The target is a bacterial cytidine deaminase.

Target sequence: MKALNIQIAIKIYEYEELSAADRELIDAACQATHRSYAPYSHFSVGAAARLSDNTIVTGTNQENAAYPSGLCAERTTLFYANSQYPGQAVETLAIAARNECGEFLEEPIPPCGACRQVMLETEKRFKRPMRVLLFGKTGIYELGSVGALLPLSFDASSML

Starting antibody Fv, numbered sequentially along each chain: VH: QVQLVQSGPEVKKPGTSMKISCKASGFTSTFYSIQWVRQARGQRLEWIGWIDYQWGLTNYAQKFQERVTITRDMSTSTAYMELSSLRSEDTAVYYCAARINRRELKEYWGQGTLVTVSS VL: DIQMTQSPSSLSASVGDRVTITCRASQSVLSALNWYQQKPGRAPKLLIYAASNLLSGVPSRFSGSGSGTDFTLTISSLQPEDFATYYCQQRLNGYGTFGQGTKLEIK

Here is the predicted structure of the unmutated complex.
Amino acid sequence: MKALNIQIAIKIYEYEELSAADRELIDAACQATHRSYAPYSHFSVGAAARLSDNTIVTGTNQENAAYPSGLCAERTTLFYANSQYPGQAVETLAIAARNECGEFLEEPIPPCGACRQVMLETEKRFKRPMRVLLFGKTGIYELGSVGALLPLSFDASSML
Amino acid sequence: QVQLVQSGPEVKKPGTSMKISCKASGFTSTFYSIQWVRQARGQRLEWIGWIDYQWGLTNYAQKFQERVTITRDMSTSTAYMELSSLRSEDTAVYYCAARINRRELKEYWGQGTLVTVSS
Amino acid sequence: DIQMTQSPSSLSASVGDRVTITCRASQSVLSALNWYQQKPGRAPKLLIYAASNLLSGVPSRFSGSGSGTDFTLTISSLQPEDFATYYCQQRLNGYGTFGQGTKLEIK
Repeated sequence: MKALNIQIAIKIYEYEELSAADRELIDAACQATHRSYAPYSHFSVGAAARLSDNTIVTGTNQENAAYPSGLCAERTTLFYANSQYPGQAVETLAIAARNECGEFLEEPIPPCGACRQVMLETEKRFKRPMRVLLFGKTGIYELGSVGALLPLSFDASSML
Repeated sequence: QVQLVQSGPEVKKPGTSMKISCKASGFTSTFYSIQWVRQARGQRLEWIGWIDYQWGLTNYAQKFQERVTITRDMSTSTAYMELSSLRSEDTAVYYCAARINRRELKEYWGQGTLVTVSS
Repeated sequence: DIQMTQSPSSLSASVGDRVTITCRASQSVLSALNWYQQKPGRAPKLLIYAASNLLSGVPSRFSGSGSGTDFTLTISSLQPEDFATYYCQQRLNGYGTFGQGTKLEIK
């Protein structure tokens, strides 16, 4: 029997400890949550991506009565960024959520599995890490790459 | 100690506006929200609106949407509620209340501000 | 705006009684419902949030239940300090509509 141990480093910041650039991105994600379309869950998610040329793109969850036709904030943001700015890497993605009462979450909620796979594809496309910032009122989680969210992941190298 | 202190009573003429301050002290975080609620003598509580203190996002009750503006000044830890085009039926005690959740939910209410609108 | 209707509008009860107050929303508010207690001349006091969660320091004789459109506040054994007016408040999507209140009086 052999054990494989994977260590995942997560840095937790107070909001006041964030760099100006990271604070700007978190603020954009938080402000984006008010543009969510979530009449079914009432769970409002905003995402903000900083691209390699410093462009900021935001997106929100867009729900659908036929649930599989909905799209999460992360995918809305990344699909738009990749479509509009195909030559620009996504350097940092910030994610924030408000619960059904319109309050930001105490602890961050990480992306769902489908969103993690799209984030990984975006990271691998430009061959450099995408930092991920997850907003919570008690602290902001930073992951240095998408690989930290998706160990033993599937990507194009898995098809070779 | 955590508290909210509101500005003092006001007497106003119809057609004018009023602006109430709500100063927060003792708060260790900027991640709180403030709701504004009024109550006329002998009447129900009436929700006016809400502000997310950190980012300034607001929601207003439909009844007040055209007349109310809620703001905050982070440098003085103060939120404001301004109500324009005052009418006699706007006579009430106005409250601010802050919700803080840090391991344990707590809600703090200001002392109330009496606004009297009379000709 | 979502309308909140409380029942009854007033209620007389004795110390030791079990009291139930109901609140109905005009559309689903999920579990985004608060209960407040207010005594004359005082600011309201939050008792219960998210339909069923007691605030710290609120006596365990208070409980809340329900989801969607129908909610209940229960006081299992009334104490002298419980005579007050009780309000429900919906909080869906960051709004805050109150019910009309239920006045609980000593019999």

Nothing here was measured: every structure and every effect on binding is a computed prediction.

## Step 1: heavy D52E

Were the binder to take on heavy D52E, the predicted result would be essentially no change in binding. In CDR-H2, Asp52 only grazes target Phe104, whereas the longer glutamate packs against it. Light Ala32 also gains contact with target Glu100, but heavy Trp55 loses its hydrogen bond to target Asp27 and its packing on Phe135. Gains and losses may cancel, and the edit is not kept.

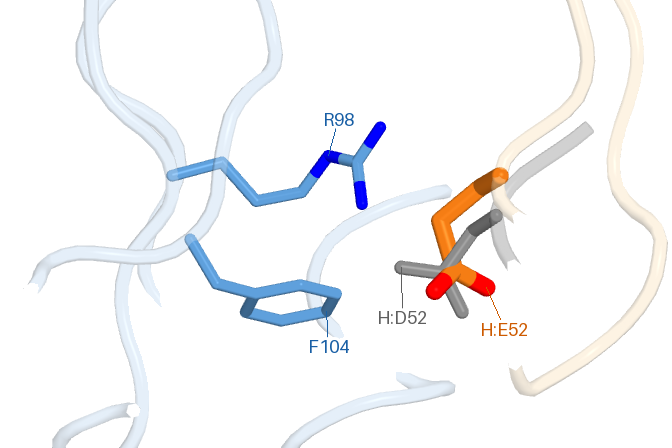
Heavy D52E near target Arg98 and Phe104, with the old side chain gray, the new one orange and target residues blue. These views use one predicted model apiece and draw its polar contacts as dashes; only those that persist from model to model count as bonds in the text.

## Step 2: heavy F31M, light L92T

Next to the running best, the variant with heavy F31M and light L92T is predicted to bind far worse. Heavy Phe31, in CDR-H1, lies against target Tyr15, Phe135 and Lys137, and light Leu92, in CDR-L3, against target His42 and Glu100. The variant cannot be placed reliably. Losing a ring or shortening a hydrophobic side chain could each cost packing, and neither edit is kept.

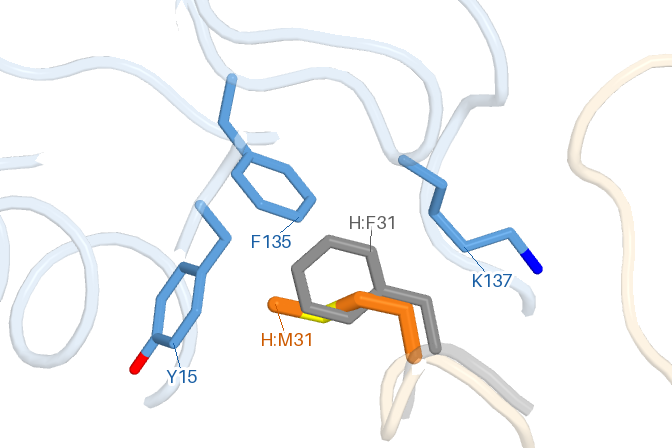
Heavy F31M with target Tyr15, Phe135 and Lys137.

## Step 3: heavy F31Y

The modelled interaction made by the heavy F31Y variant loses strength against the running best. Tyrosine keeps the ring that meets target Tyr15, Phe135 and Lys137 and adds only a hydroxyl. The variant's position on the target is uncertain, so contacts cannot explain the loss. Phe31 stays.

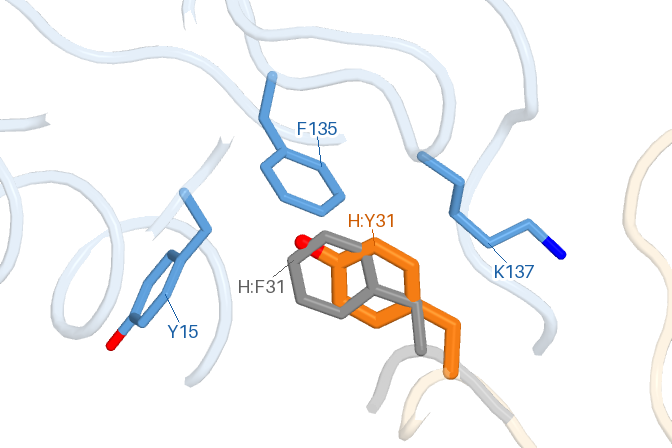
Heavy F31Y with target Tyr15, Phe135 and Lys137.

## Step 4: light S31G

Light S31G on the target: a probable wash. Ser31, in CDR-L1, makes a backbone hydrogen bond to target Glu100, while glycine merely brushes that residue. The bond appears to contribute little, and the running best stands.

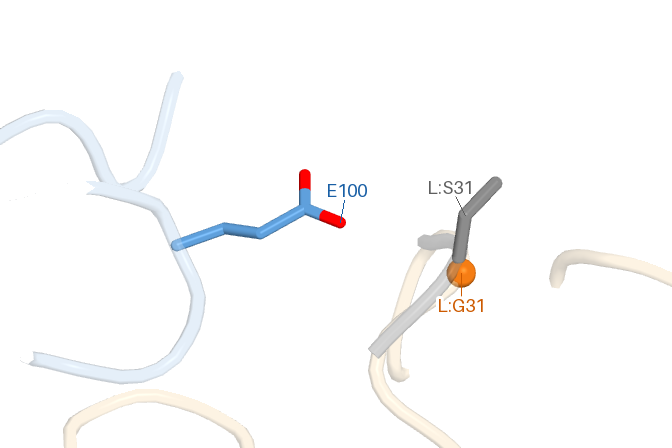
Light S31G beside target Glu100.

## Step 5: heavy F31E, light R91K

Heavy F31E with light R91K likely disfavors complex formation, and strongly. Glutamate puts a charge where a ring met target Tyr15, Phe135 and Lys137. Lysine keeps the charge of light Arg91 but lacks its flat guanidinium group, which may matter for packing on target Cys101. No dependable binding geometry emerges, and both edits are dropped.

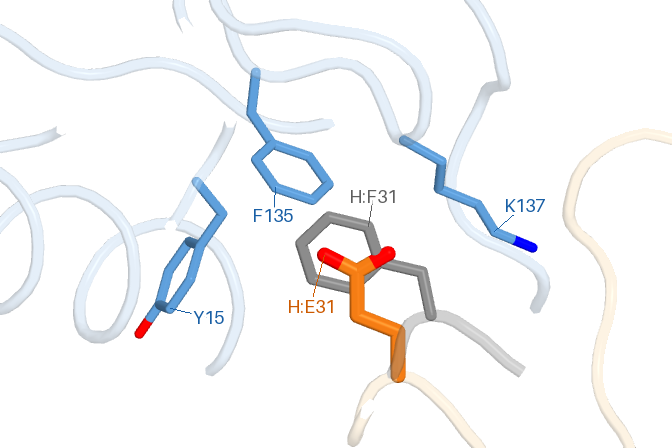
Heavy F31E with target Tyr15, Phe135 and Lys137.

## Step 6: heavy T30R, light A32V

Were the binder to take on heavy T30R and light A32V, the expected result would be an improvement in binding. Heavy Thr30 has no lasting contact, but arginine reaches target Tyr15 and forms a salt bridge with Glu16. Light Val32 packs against target Glu100 and Cys101, which alanine scarcely reaches. Heavy Leu57 also gains target Phe104, while light Arg91 leaves Cys101. Either larger side chain could account for the gain, and the pair enters the running best.

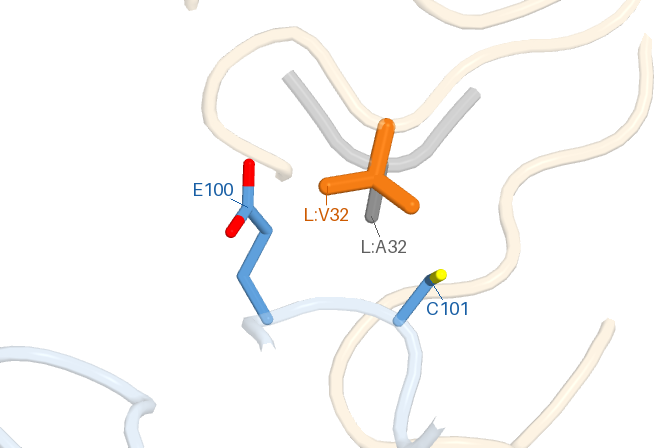
Light A32V beside target Glu100 and Cys101.

## Step 7: heavy F31E, light L30F

Next to the running best, the variant with heavy F31E and light L30F is predicted to bind much worse, with no trustworthy placement. Light Leu30 rests on target His42 and Glu100, where a rigid ring may fit poorly. Heavy Glu31 again removes aromatic packing, making it a suspect in both this step and step 5, though it is never tested alone. Both edits are discarded.

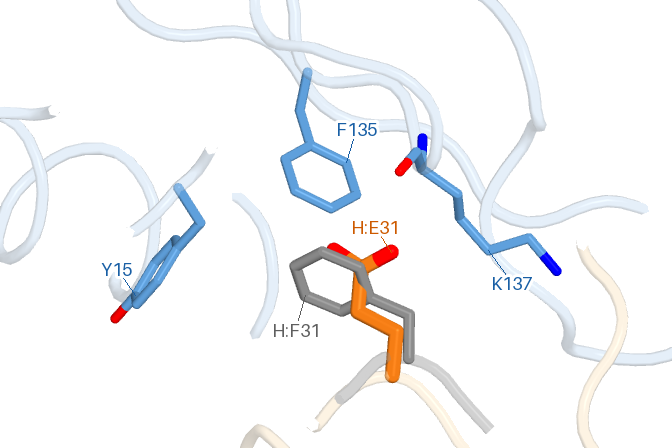
Heavy F31E with target Tyr15, Phe135 and Lys137.

## Step 8: heavy R30L

The modelled interaction made by the heavy R30L variant keeps about the strength of the running best. Leucine retains the packing on target Tyr15 but gives up Glu16, salt bridge included. That charge pair therefore seems dispensable, perhaps because water competes for it. Arg30 remains.

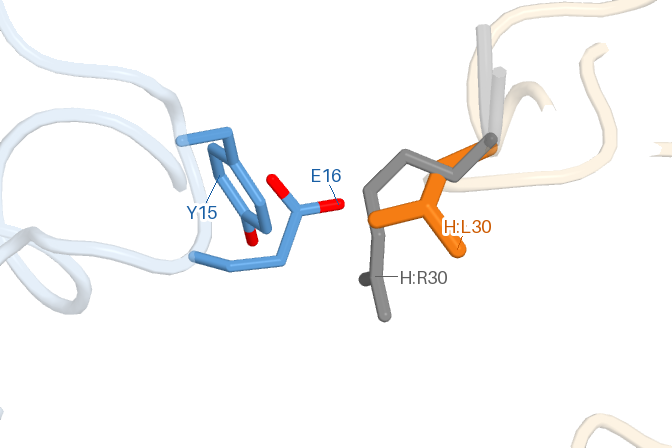
Heavy R30L with target Tyr15 and Glu16.

## Step 9: heavy W55A, light L30S

Heavy W55A with light L30S on the target: probable impairment. Heavy Trp55 hydrogen-bonds to target Asp27 and spreads across helical Asp27, Cys30 and Gln31 as well as Phe104 and Phe135. Alanine just skims Gln31. Light Ser30 trades packing on target His42 and Glu100 for a hydrogen bond to Glu100.

Elsewhere, heavy Ser33 and Gln54 gain hydrogen bonds to target Glu103 and Asp27 respectively, and heavy Asp52 takes over from Leu57 on target Phe104. Heavy Arg99 loses its salt bridge to target Glu103. The new polar contacts apparently cannot repay these losses, and neither edit is kept.

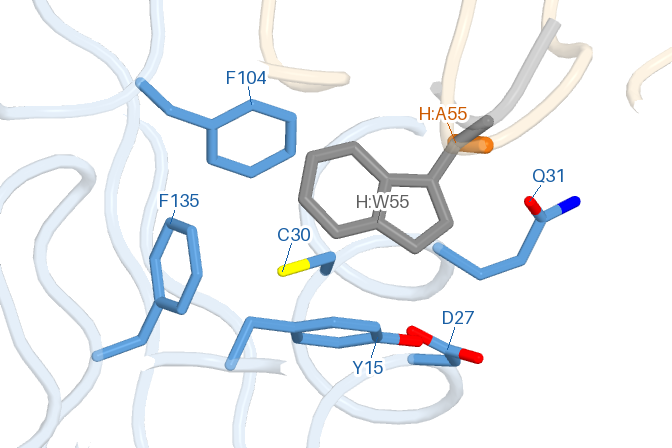
Heavy W55A with target Asp27, Cys30, Gln31, Phe104 and Phe135.

## Step 10: heavy R30G, light G94Y

Heavy R30G with light G94Y likely disfavors complex formation by a wide margin. Glycine removes the heavy-chain side chain that reaches target Tyr15 and Glu16. Light Gly94 hydrogen-bonds backbone to backbone with target Cys101, a close approach that tyrosine might obstruct. The modelled complex is too uncertain to confirm either idea, and the pair is set aside.

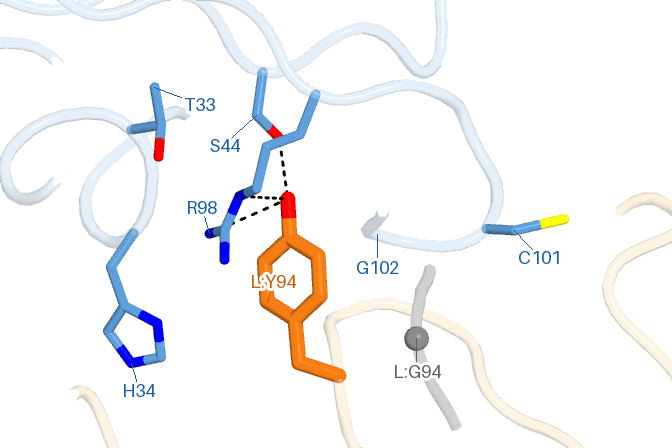
Light G94Y near target His34, Arg98, Cys101 and Gly102.

## Step 11: heavy F31Y, light N93V

Were the binder to take on heavy F31Y and light N93V, the predicted result would be a large loss of binding, with no settled pose. Light Asn93 hydrogen-bonds to target His42 and pairs its backbone with that of Glu100. Valine has no polar side chain to offer the histidine. Since F31Y alone also fares poorly in step 3, the blame cannot be apportioned. Neither edit is retained.

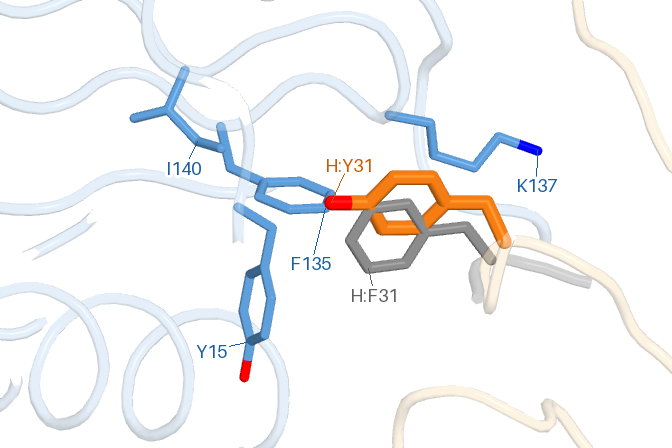
Heavy F31Y, laid onto the earlier design's pose, with target Tyr15, Phe135, Lys137 and Ile140.

## Step 12: light N93T

Next to the running best, the light N93T variant is expected to bind worse. Threonine preserves the backbone bond with target Glu100 but only packs on His42, without the hydrogen bond. This suggests that the reach and polarity of the asparagine amide matter, and Asn93 stays.

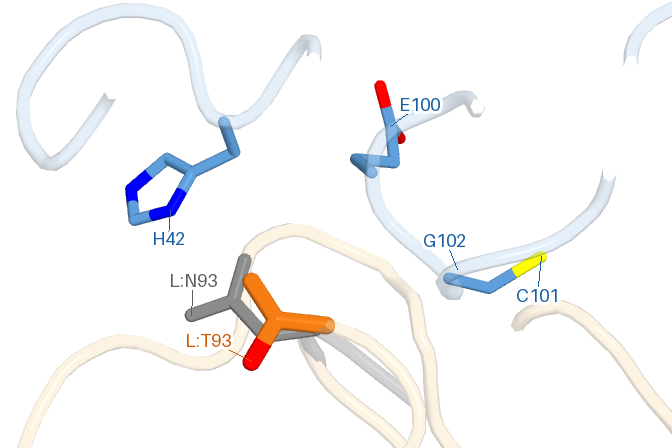
Light N93T with target His42 and Glu100.

## Step 13: heavy Q54T

The modelled interaction made by the heavy Q54T variant loses strength against the running best. Gln54, in CDR-H2, hydrogen-bonds to target Tyr15, whereas threonine holds no persistent contact. Its shorter reach or its branching near the backbone may be responsible. Gln54 is retained.

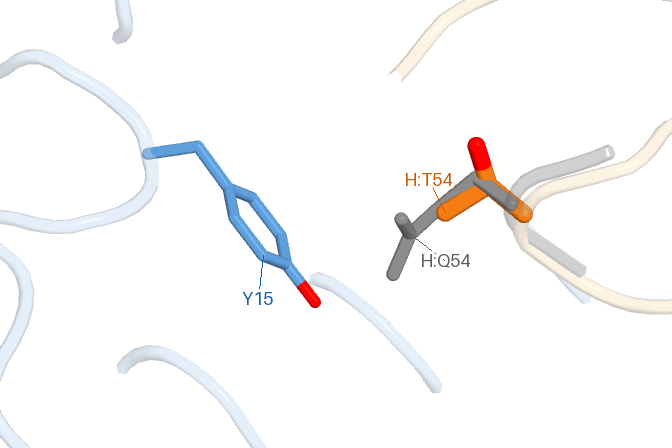
Heavy Q54T beside target Tyr15.

## Step 14: heavy W50L

Heavy W50L on the target: a probable wash. Trp50 only grazes target Gly102, and leucine loses even that, while heavy Leu57 slips off target Phe104. This tryptophan seems peripheral to recognition. The running best is unchanged.

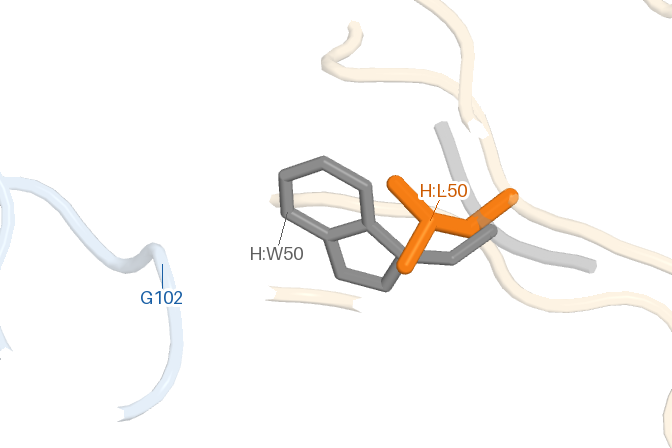
Heavy W50L near target Gly102.

## Step 15: heavy S29Y, heavy F31Y

Heavy S29Y with heavy F31Y likely favors complex formation. Ser29 makes no stable contact, and Tyr29 lightly touches target Lys137. Tyr31 packs on target Phe135 and Lys137 but gives up Tyr15. These small shifts do not explain the gain. Given steps 3 and 11, Tyr31 seems to depend on its surroundings, possibly on Tyr29, which is never tested alone. Both edits join the running best.

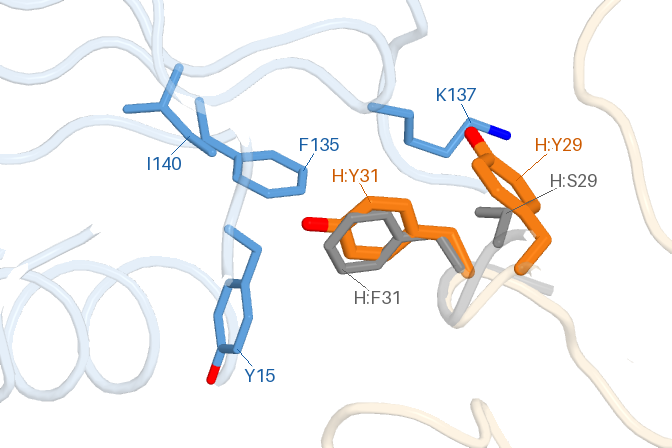
Heavy S29Y and F31Y with target Tyr15, Phe135, Lys137 and Ile140.

## Step 16: heavy D52E

Were the binder to take on heavy D52E now, the predicted result would be an improvement in binding. Glutamate again turns a glancing contact with target Phe104 into packing. Heavy Leu57 gains target Arg98, while heavy Gln54 loses its hydrogen bond to target Tyr15, so that bond is apparently not essential. Unlike in step 1, heavy Trp55 keeps its contacts, which may be why the extra reach pays off. The edit is kept.

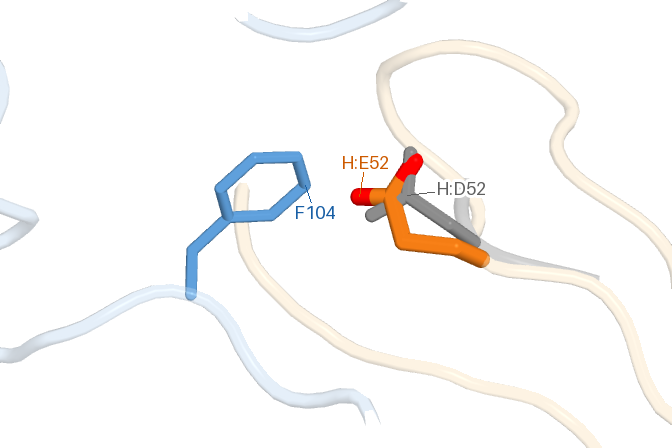
Heavy D52E beside target Phe104.

## What the target wants

The best design overall carries heavy S29Y, T30R, F31Y and D52E with light A32V. It is predicted to bind far better than the start, through a confidently modelled interface.

Final sequence: VH: QVQLVQSGPEVKKPGTSMKISCKASGFTYRYYSIQWVRQARGQRLEWIGWIEYQWGLTNYAQKFQERVTITRDMSTSTAYMELSSLRSEDTAVYYCAARINRRELKEYWGQGTLVTVSS VL: DIQMTQSPSSLSASVGDRVTITCRASQSVLSVLNWYQQKPGRAPKLLIYAASNLLSGVPSRFSGSGSGTDFTLTISSLQPEDFATYYCQQRLNGYGTFGQGTKLEIK

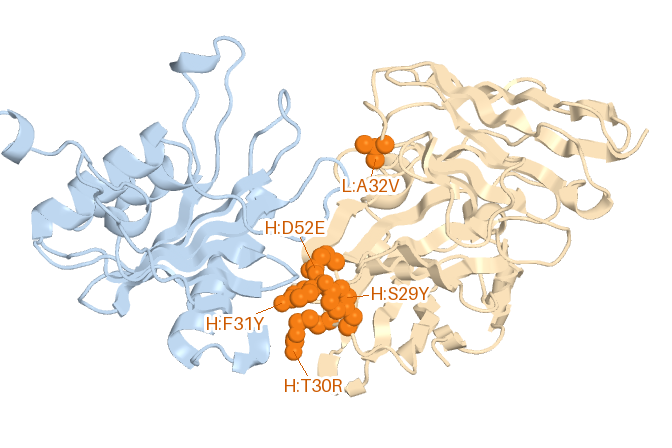
The final complex, with the target pale blue, the binder pale orange and side chains that differ from the start as orange spheres.

On the heavy chain, the predictions favor a ring at 31 against target Phe135 and Lys137, with tyrosine succeeding only alongside Tyr29. Trp55 covers the helix around target Cys30, while Glu52 and Leu57 join it on target Phe104. Position 30 accepts arginine or leucine against target Tyr15, and 54 prefers glutamine to threonine. Heavy Arg99 and Asn101, never varied, supply polar partners for target Glu103.

On the light chain, the favored design packs Leu30, Val32 and Leu92 around target His42, Glu100 and Cys101. Asn93 hydrogen-bonds to that histidine, and the backbone of Asn93 and Gly94 pairs with the target loop.

The predictions argue against replacing the amide at light 93. Less certainly, because these edits come in pairs, they disfavor nonaromatic residues at heavy 31, shrinking heavy Trp55 and adding bulk at light 94.